# Changing a nanobody against ribonuclease P protein component 2

The target is ribonuclease P protein component 2 from Candidatus Aenigmatarchaeota archaeon.

Target sequence: MREKKRYIVFRIHSEQPVPYHSLKSAIIDSLLEFLGENDFAKAKPRLIKNLCNGKEGFLQTSPKWVDPCKFALALVHQVADQKIIIQTIKVAGTIKSGKLALIANKKFP

Starting nanobody, numbered sequentially along the chain: DVQLVESGGGSVQAGGSLRLSCAASGKTSIIKVMGWFRQAPGKEREGVAAGRRSGGKTYYADSVKGRFTVSLDNAENTVYLQMNSLKPEDTALYYCAADSAYYGDNLDPEDYDYWGQGTQVTVSS

Predicted complex (target, then binder):
């Protein structure tokens, strides 16, 4: 049976765009701390590098792990020595739906 | 941010040994896993071995188990690949890779953000 995927689509509120590698390090550290190594291995959360532009991003995981991953994202408040807020915009079943949600959200800054 | 430089490649006859080294520089504190990949002409890049910097756990592709050993020197930010009992099918360009995340065995190229330039290993029959 094919494993379903979910995308947590988020916006980063920060003074400067956040470098991808710094964002990834902070997010993965938060996920490991919140979930523990065993659950992290089950959730297999992955940032989609080419969809992370310093202001927005996609975190891929499975349906069971969406809520824990959203909590771990919300715990990230500093990256590369700047304060940030990660705002979940939508939990999408496809990348296309997630991109549409980001476009719609920009109309209501 | 992170630069990786491989060394130790070369030519050897089947049954021989080589030891590859990869030194990391730059913002090395973000590195949690280092691994070795290889790509033969006309083939896709494949995972060979990976090692976690914390806890010392290592992983190997089935094709190299028992012949290759990965090790890390965290003080020198260096990963090694000891390759023994080399076969002609081990001929490839070998790449060092590093990442700030641990994903199970980390033998998937998509698990890694940082890559070296590669070092050639040629095993003649």
């Amino acid at each position: 049976m094919r494993e379903k995927k979910r995308y947590i689509v988020f916006r980063i509120h920060s003074e400067q765009p956040v470098p991808y590698h710094s964002l990834k390090s902070a997010i993965i550290d938060s996920l490991l701390e919140f979930l523990g190594e065993n659950d992290f291995a089950k959730a297999k959360p992955r940032l989609i590098k080419n969809l992370c532009n310093g202001k927005e991003g996609f975190l891929q995981t499975s349906p069971k792990w969406v809520d824990p991953c959203k909590f771990a994202l919300a715990l990230v408040h500093q990256v590369a020595d700047q304060k940030i807020i990660i705002q979940t915009i939508k939990v999408a079943g496809t990348i296309k739906s997630g991109k549409l949600a980001l476009i719609a959200n920009k109309k209501f800054p | 941010d992170v630069q990786l430089v491989e060394s130790g490649g070369g030519s050897v006859q089947a049954g021989g040994s080589l030891r590859l080294s990869c030194a990391a520089s730059g913002k090395t504190s973000i590195i949690k896993v280092m691994g070795w990949f290889r790509q033969a002409p006309g083939k896709e890049r494949e995972g060979v071995a990976a090692g976690r910097r914390s806890g010392g756990k290592t992983y190997y592709a089935d094709s190299v188990k028992g012949r290759f050993t990965v090790s890390l020197d965290n003080a020198e930010n260096t990963v090694y690949l000891q390759m023994n009992s080399l076969k002609p099918e081990d001929t490839a360009l070998y790449y060092c890779a590093a990442d700030s995340a641990y994903y199970g065995d980390n033998l998937d190229p998509e698990d890694y953000d940082y890559w070296g330039q590669g070092t050639q290993v040629t095993v003649s029959s």

All structures and binding outcomes here are computed predictions, not laboratory measurements.

## 1. L107V

L107, in the binder's CDR3 loop, has no stable contact with the target. Shortening it to valine improves predicted affinity, and the change is kept. V107 makes no stable contact either, but binder S100 gains a hydrogen bond to the backbone of target H21, suggesting an indirect effect through loop shape.

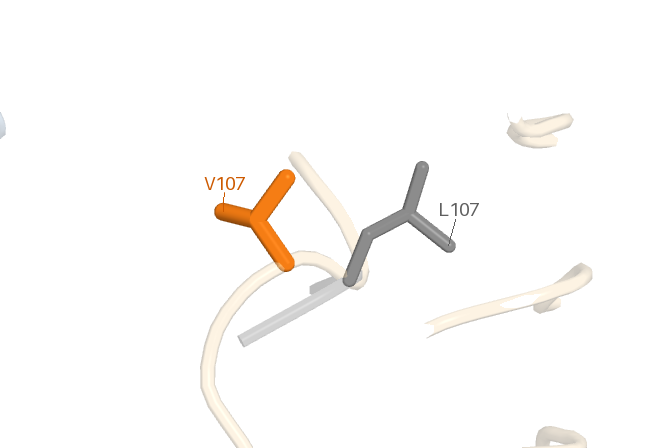
L107V, with the old binder overlaid on the new pose and no target residue near enough to draw; close-ups show old side chains gray, new ones orange and target residues blue. In every panel, a dashed line is a polar contact in that particular model; the text follows the consensus of the predictions, so the two can differ.

## 2. D108E and Y114L

In CDR3, D108 forms a salt bridge with target R46, while Y114 grazes target K49. Introducing both changes leaves predicted affinity about the same, so neither is kept. The pose shifts: E108 lets go of R46, L114 rests against target H21, and binder R52 pairs with target E37. Gains and losses may cancel.

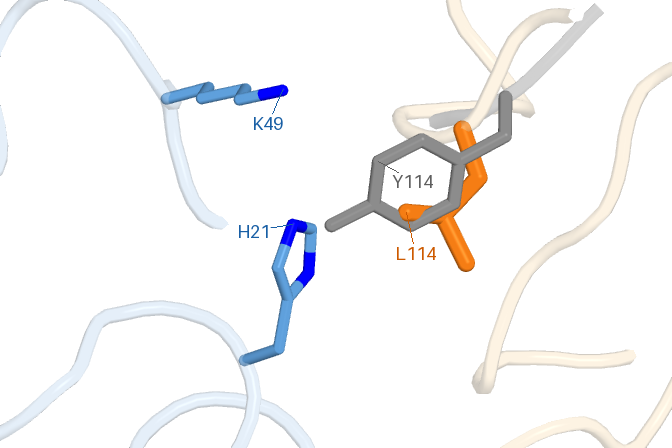
Y114L with target H21 and K49.

## 3. A101L

A101 in CDR3 nestles against K24 and I28 on a target helix. With leucine here, predicted binding is far worse. No reliable pose emerges, probably because the space fits a methyl group but not a branched side chain.

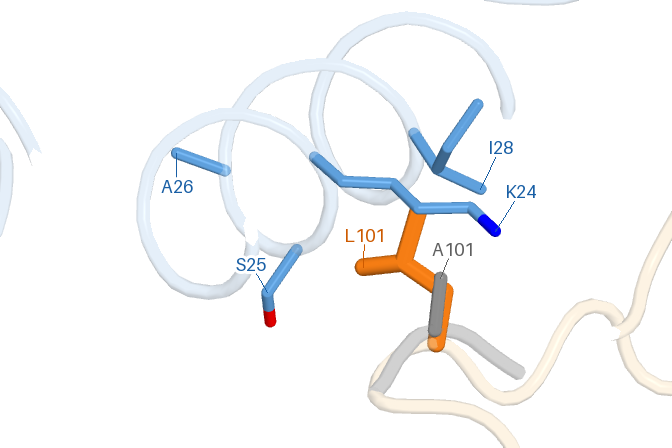
A101L, overlaid on the earlier design's pose, with target K24, S25, A26 and I28.

## 4. Y114P

Binder Y114 only brushes target K49. Introducing proline is expected to lower binding. The model finds no convincing pose. Since tyrosine offers little contact to lose, proline's rigid backbone may be distorting the base of CDR3.

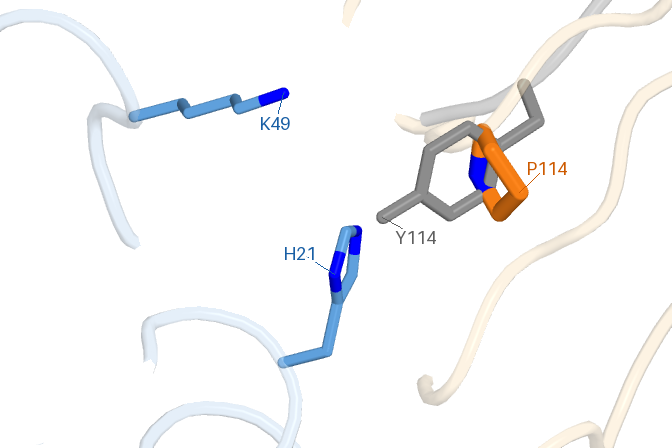
Y114P with target H21 and K49.

## 5. D113W

D113 in CDR3 makes a salt bridge with target K24. Tryptophan greatly weakens predicted affinity and leaves the pose uncertain. Replacing a small acid with a bulky neutral ring likely costs both the charge pairing and the fit.

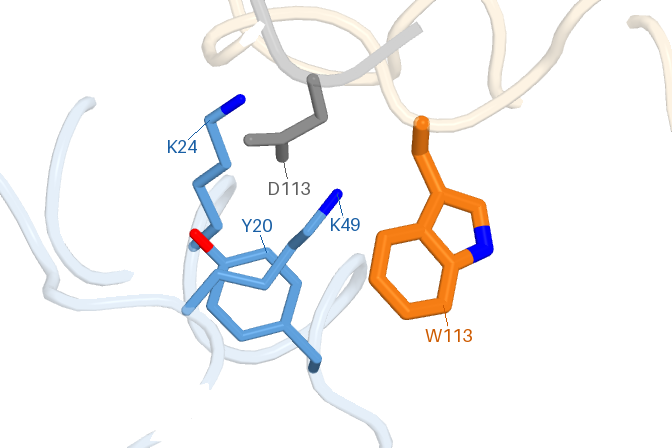
D113W with target Y20, K24 and K49.

## 6. A101D

This variant returns to binder A101, which lies against target K24 and I28. Introducing aspartate sharply decreases predicted affinity, with no dependable pose. Despite the nearby lysine, a charge is probably costly to bury beside isoleucine, and aspartate, like leucine, is larger than alanine.

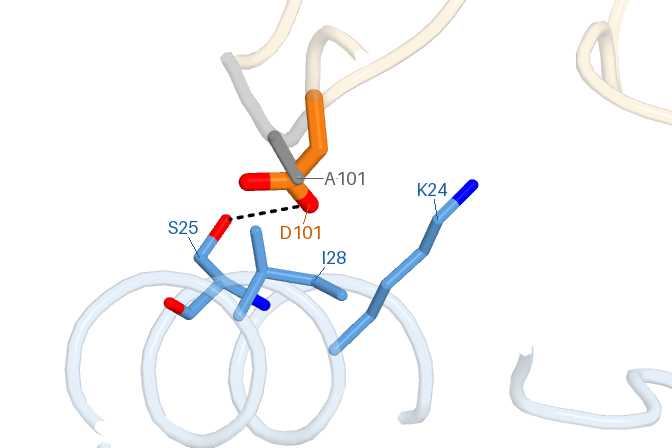
A101D with target K24, S25 and I28.

## 7. S100F and Y114N

In CDR3, S100 sits against target H21 and hydrogen-bonds to its backbone, while Y114 skims target K49. The predicted verdict on the pair is much worse binding. No trustworthy pose results. Phenylalanine lacks serine's hydroxyl and may crowd the helix, but either change could be responsible.

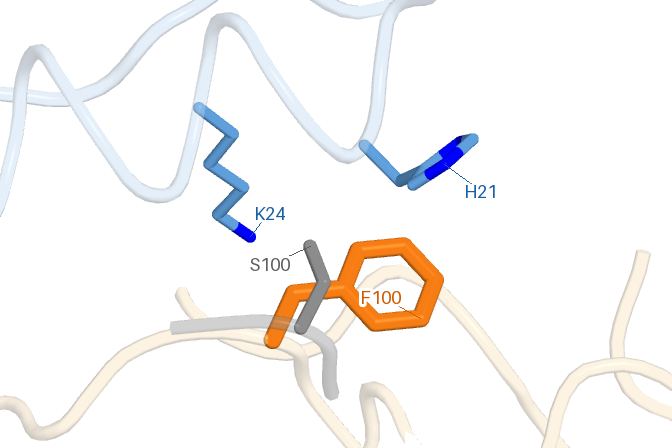
S100F with target H21 and K24.

## 8. N106R and D113E

N106 in CDR3 has no lasting target contact, and binder D113 pairs with target K24. Introducing both changes is predicted to raise binding greatly, making this the best design so far.

R106 lies along target F40, K44 and P45 and hydrogen-bonds to the P45 backbone, despite the like charge of target R46 nearby. E113 switches its salt bridge to target K49, and binder Y102 gains contact with target L32, while binder S100 loses its bond to the H21 backbone. Arginine's reach plausibly helps, though this variant alone cannot separate the changes.

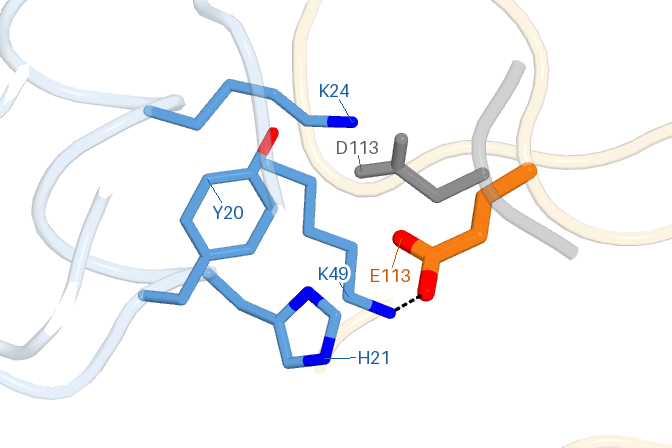
D113E with target Y20, H21, K24 and K49.

## 9. S100Y and E110D

In CDR3, S100 touches target H21, and E110 lies against target R46 in a salt bridge. Together, the changes weaken predicted affinity. Y100 spreads across target Y20, H21 and K24, but the shorter D110 hardly reaches R46. The lost salt bridge, the added bulk or both may outweigh the new contacts.

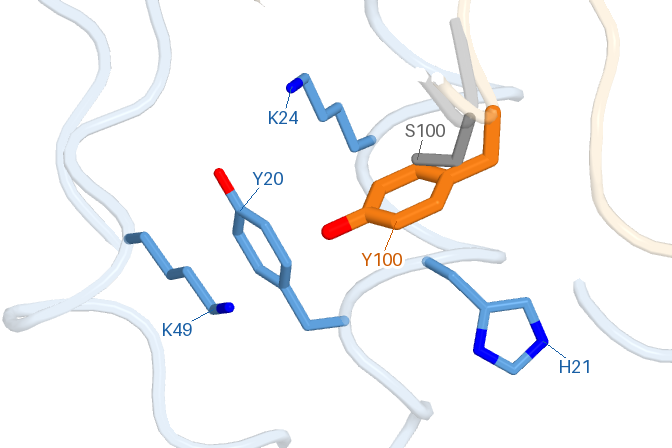
S100Y with target Y20, H21, K24 and K49.

## 10. Y103W and D108P

Y103 in CDR3 rests on the target's hydrophobic I28 and F40, and binder D108 pairs with target R46. Introducing both changes decreases predicted affinity steeply, and no credible pose is found. Tryptophan may be too large, or proline may bend the loop while removing a charge.

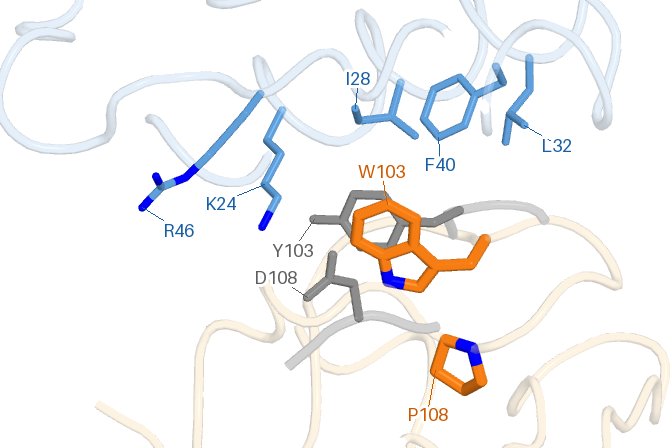
Y103W and D108P with target K24, I28, L32, F40 and R46.

## 11. E110Q and D111E

Both CDR3 acids, E110 and D111, form salt bridges with target R46. Predicted binding for this variant is far worse. Q110 manages only a hydrogen bond to R46, E111 scarcely touches it, and binder D108 loses its bridge too. Dismantling this acidic cluster is the likely cause, and a new pairing of binder K57 with target E37 does not compensate.

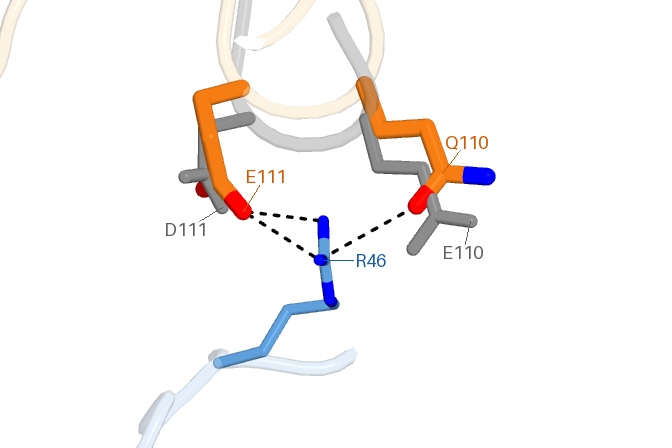
D111E and E110Q with target R46.

## 12. D105N and D111E

D105 in CDR3 sits near the like-charged target E37, while binder D111 pairs with target R46. Introducing the two changes is expected to lower binding. N105 removes the apparent repulsion, but E111 and binder D108 no longer bridge to R46, and binder R106 loses its bond to target P45. Both variants containing D111E lose these two bridges, hinting that the extra length disturbs the cluster, although D111E is never tested alone.

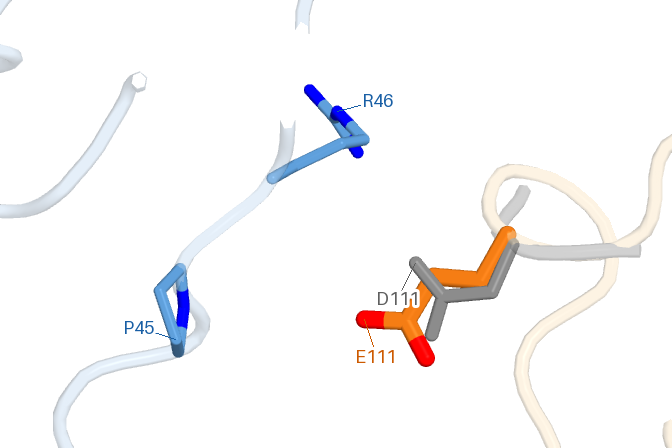
D111E with target P45 and R46.

## 13. E113D

Binder E113 leans on target K49 and forms a salt bridge with it. Restoring aspartate improves predicted affinity, giving a new best design so far. D113 bridges both target K24 and K49, and binder S100 regains its bond to the backbone of target H21. The shorter acid seems better placed between the lysines. This design differs from variant 1 only by N106R, so the arginine accounts for the large predicted gain between them.

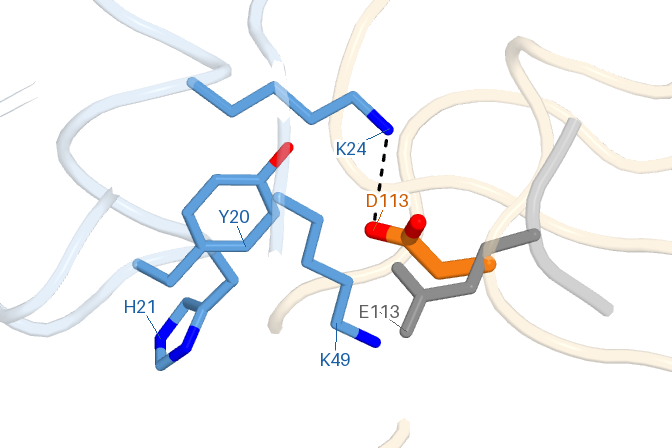
E113D with target Y20, H21, K24 and K49.

## 14. S100R

Binder S100 touches target H21, hydrogen-bonds to its backbone and uses its own backbone to bond with target S25. Introducing arginine greatly decreases predicted affinity. R100 reaches target S25 and I28 and pairs with target D29, but binder I30, A101 and E110 lose packing against target H21, K24 and R46, respectively. As with the aromatic replacements, a large side chain may unsettle a close fit.

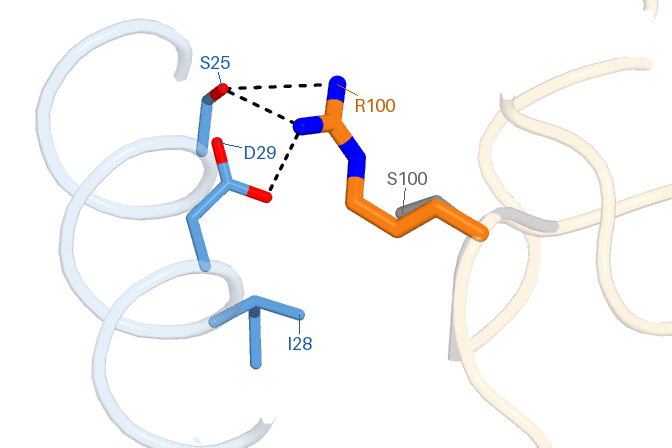
S100R, with the old binder overlaid on the new pose, and target S25, I28 and D29.

## 15. P109Y

P109 in CDR3 makes no persistent target contact. With tyrosine, predicted binding holds roughly steady, and the change is not kept. Y109 finds no partner either, so this position probably faces away from the interface.

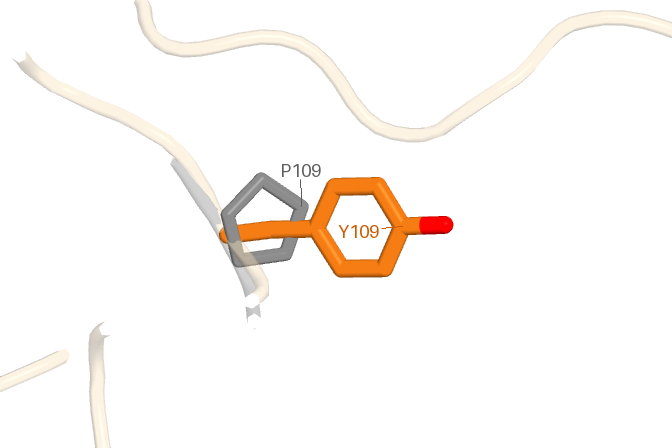
P109Y, with no target residue near enough to draw.

## 16. G104N

G104 in CDR3 just grazes target L32. Introducing asparagine is predicted to lower binding substantially. N104 touches and hydrogen-bonds to target E37, but binder R106 comes off target F40, and binder S100 loses its bond to target S25. Glycine may permit a loop shape that those contacts need.

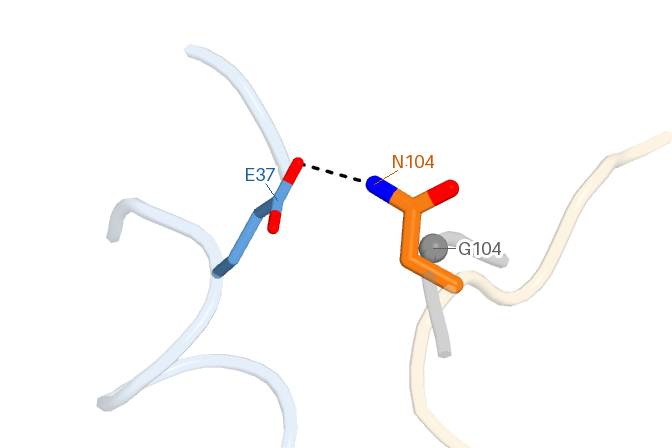
G104N with target E37.

## 17. K57R

K57, in the binder's CDR2, lightly touches target E37. Arginine leaves predicted affinity essentially as it is, and lysine stays. R57 does form a salt bridge with E37, but an exposed pair may gain little over contact with water.

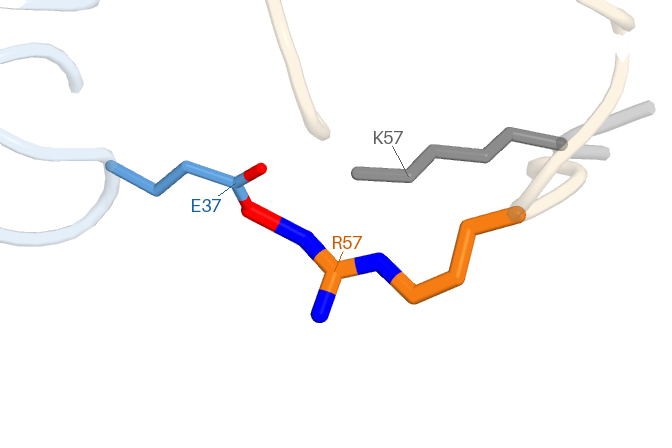
K57R with target E37.

## 18. I30N and V33E

In CDR1, I30 lies against target H21, while V33 has no stable target contact. Introducing both changes decreases predicted affinity. N30 still touches H21 and adds a hydrogen bond, and E33 finds no target partner. The contacts do not explain the decline.

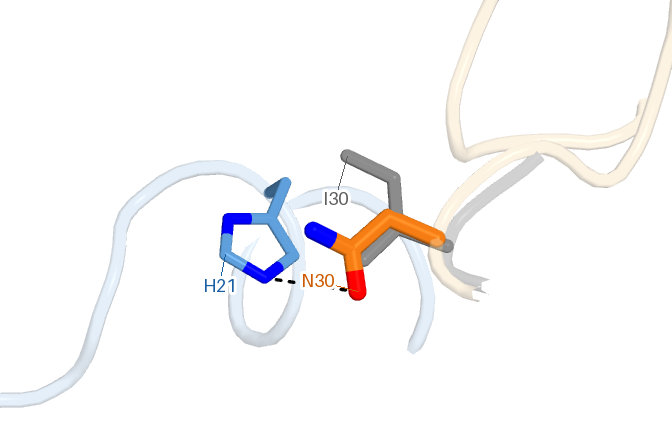
I30N with target H21.

## The resulting design

The best design overall is variant 13, which carries L107V and N106R. It has a confidently modelled interface and is predicted to bind far better than the starting nanobody.

Final sequence: DVQLVESGGGSVQAGGSLRLSCAASGKTSIIKVMGWFRQAPGKEREGVAAGRRSGGKTYYADSVKGRFTVSLDNAENTVYLQMNSLKPEDTALYYCAADSAYYGDRVDPEDYDYWGQGTQVTVSS

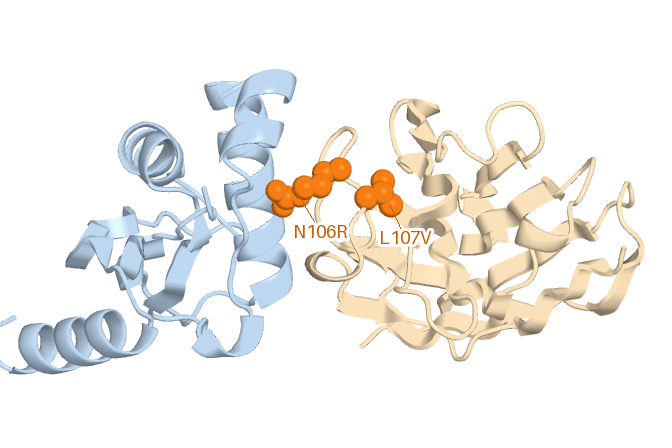
The final complex, with the target pale blue, the binder pale orange and side chains that differ from the start as orange spheres.

## What this target wants from a binder

The predictions favor a CDR3 that brings acids to the target's basic residues. Binder D99 pairs with target K24, and position 113 does best as aspartate, reaching both K24 and K49. Binder D108, E110 and D111 surround target R46. Variants altering 110 or 111 fare worse, though always with two changes at once.

Along the target's H21 to I28 stretch, the predictions favor small side chains, with serine at binder position 100 and alanine at 101. Binder Y102 and Y103 cover the hydrophobic target residues L32, I28 and F40, and glycine is preferred to asparagine at binder position 104. Arginine at binder position 106 supplies the largest predicted gain, reaching target F40 and the P45 backbone, and valine at 107 seems to help indirectly. From CDR1, I30 rests on target H21, while K32 engages target S25 and D29.

The predictions argue against bulk at binder positions 100, 101 and 113, aspartate at 101, proline at 114 and disruption of the acids around target R46. They also discourage chasing a new hydrogen bond or salt bridge at the expense of contacts already in place.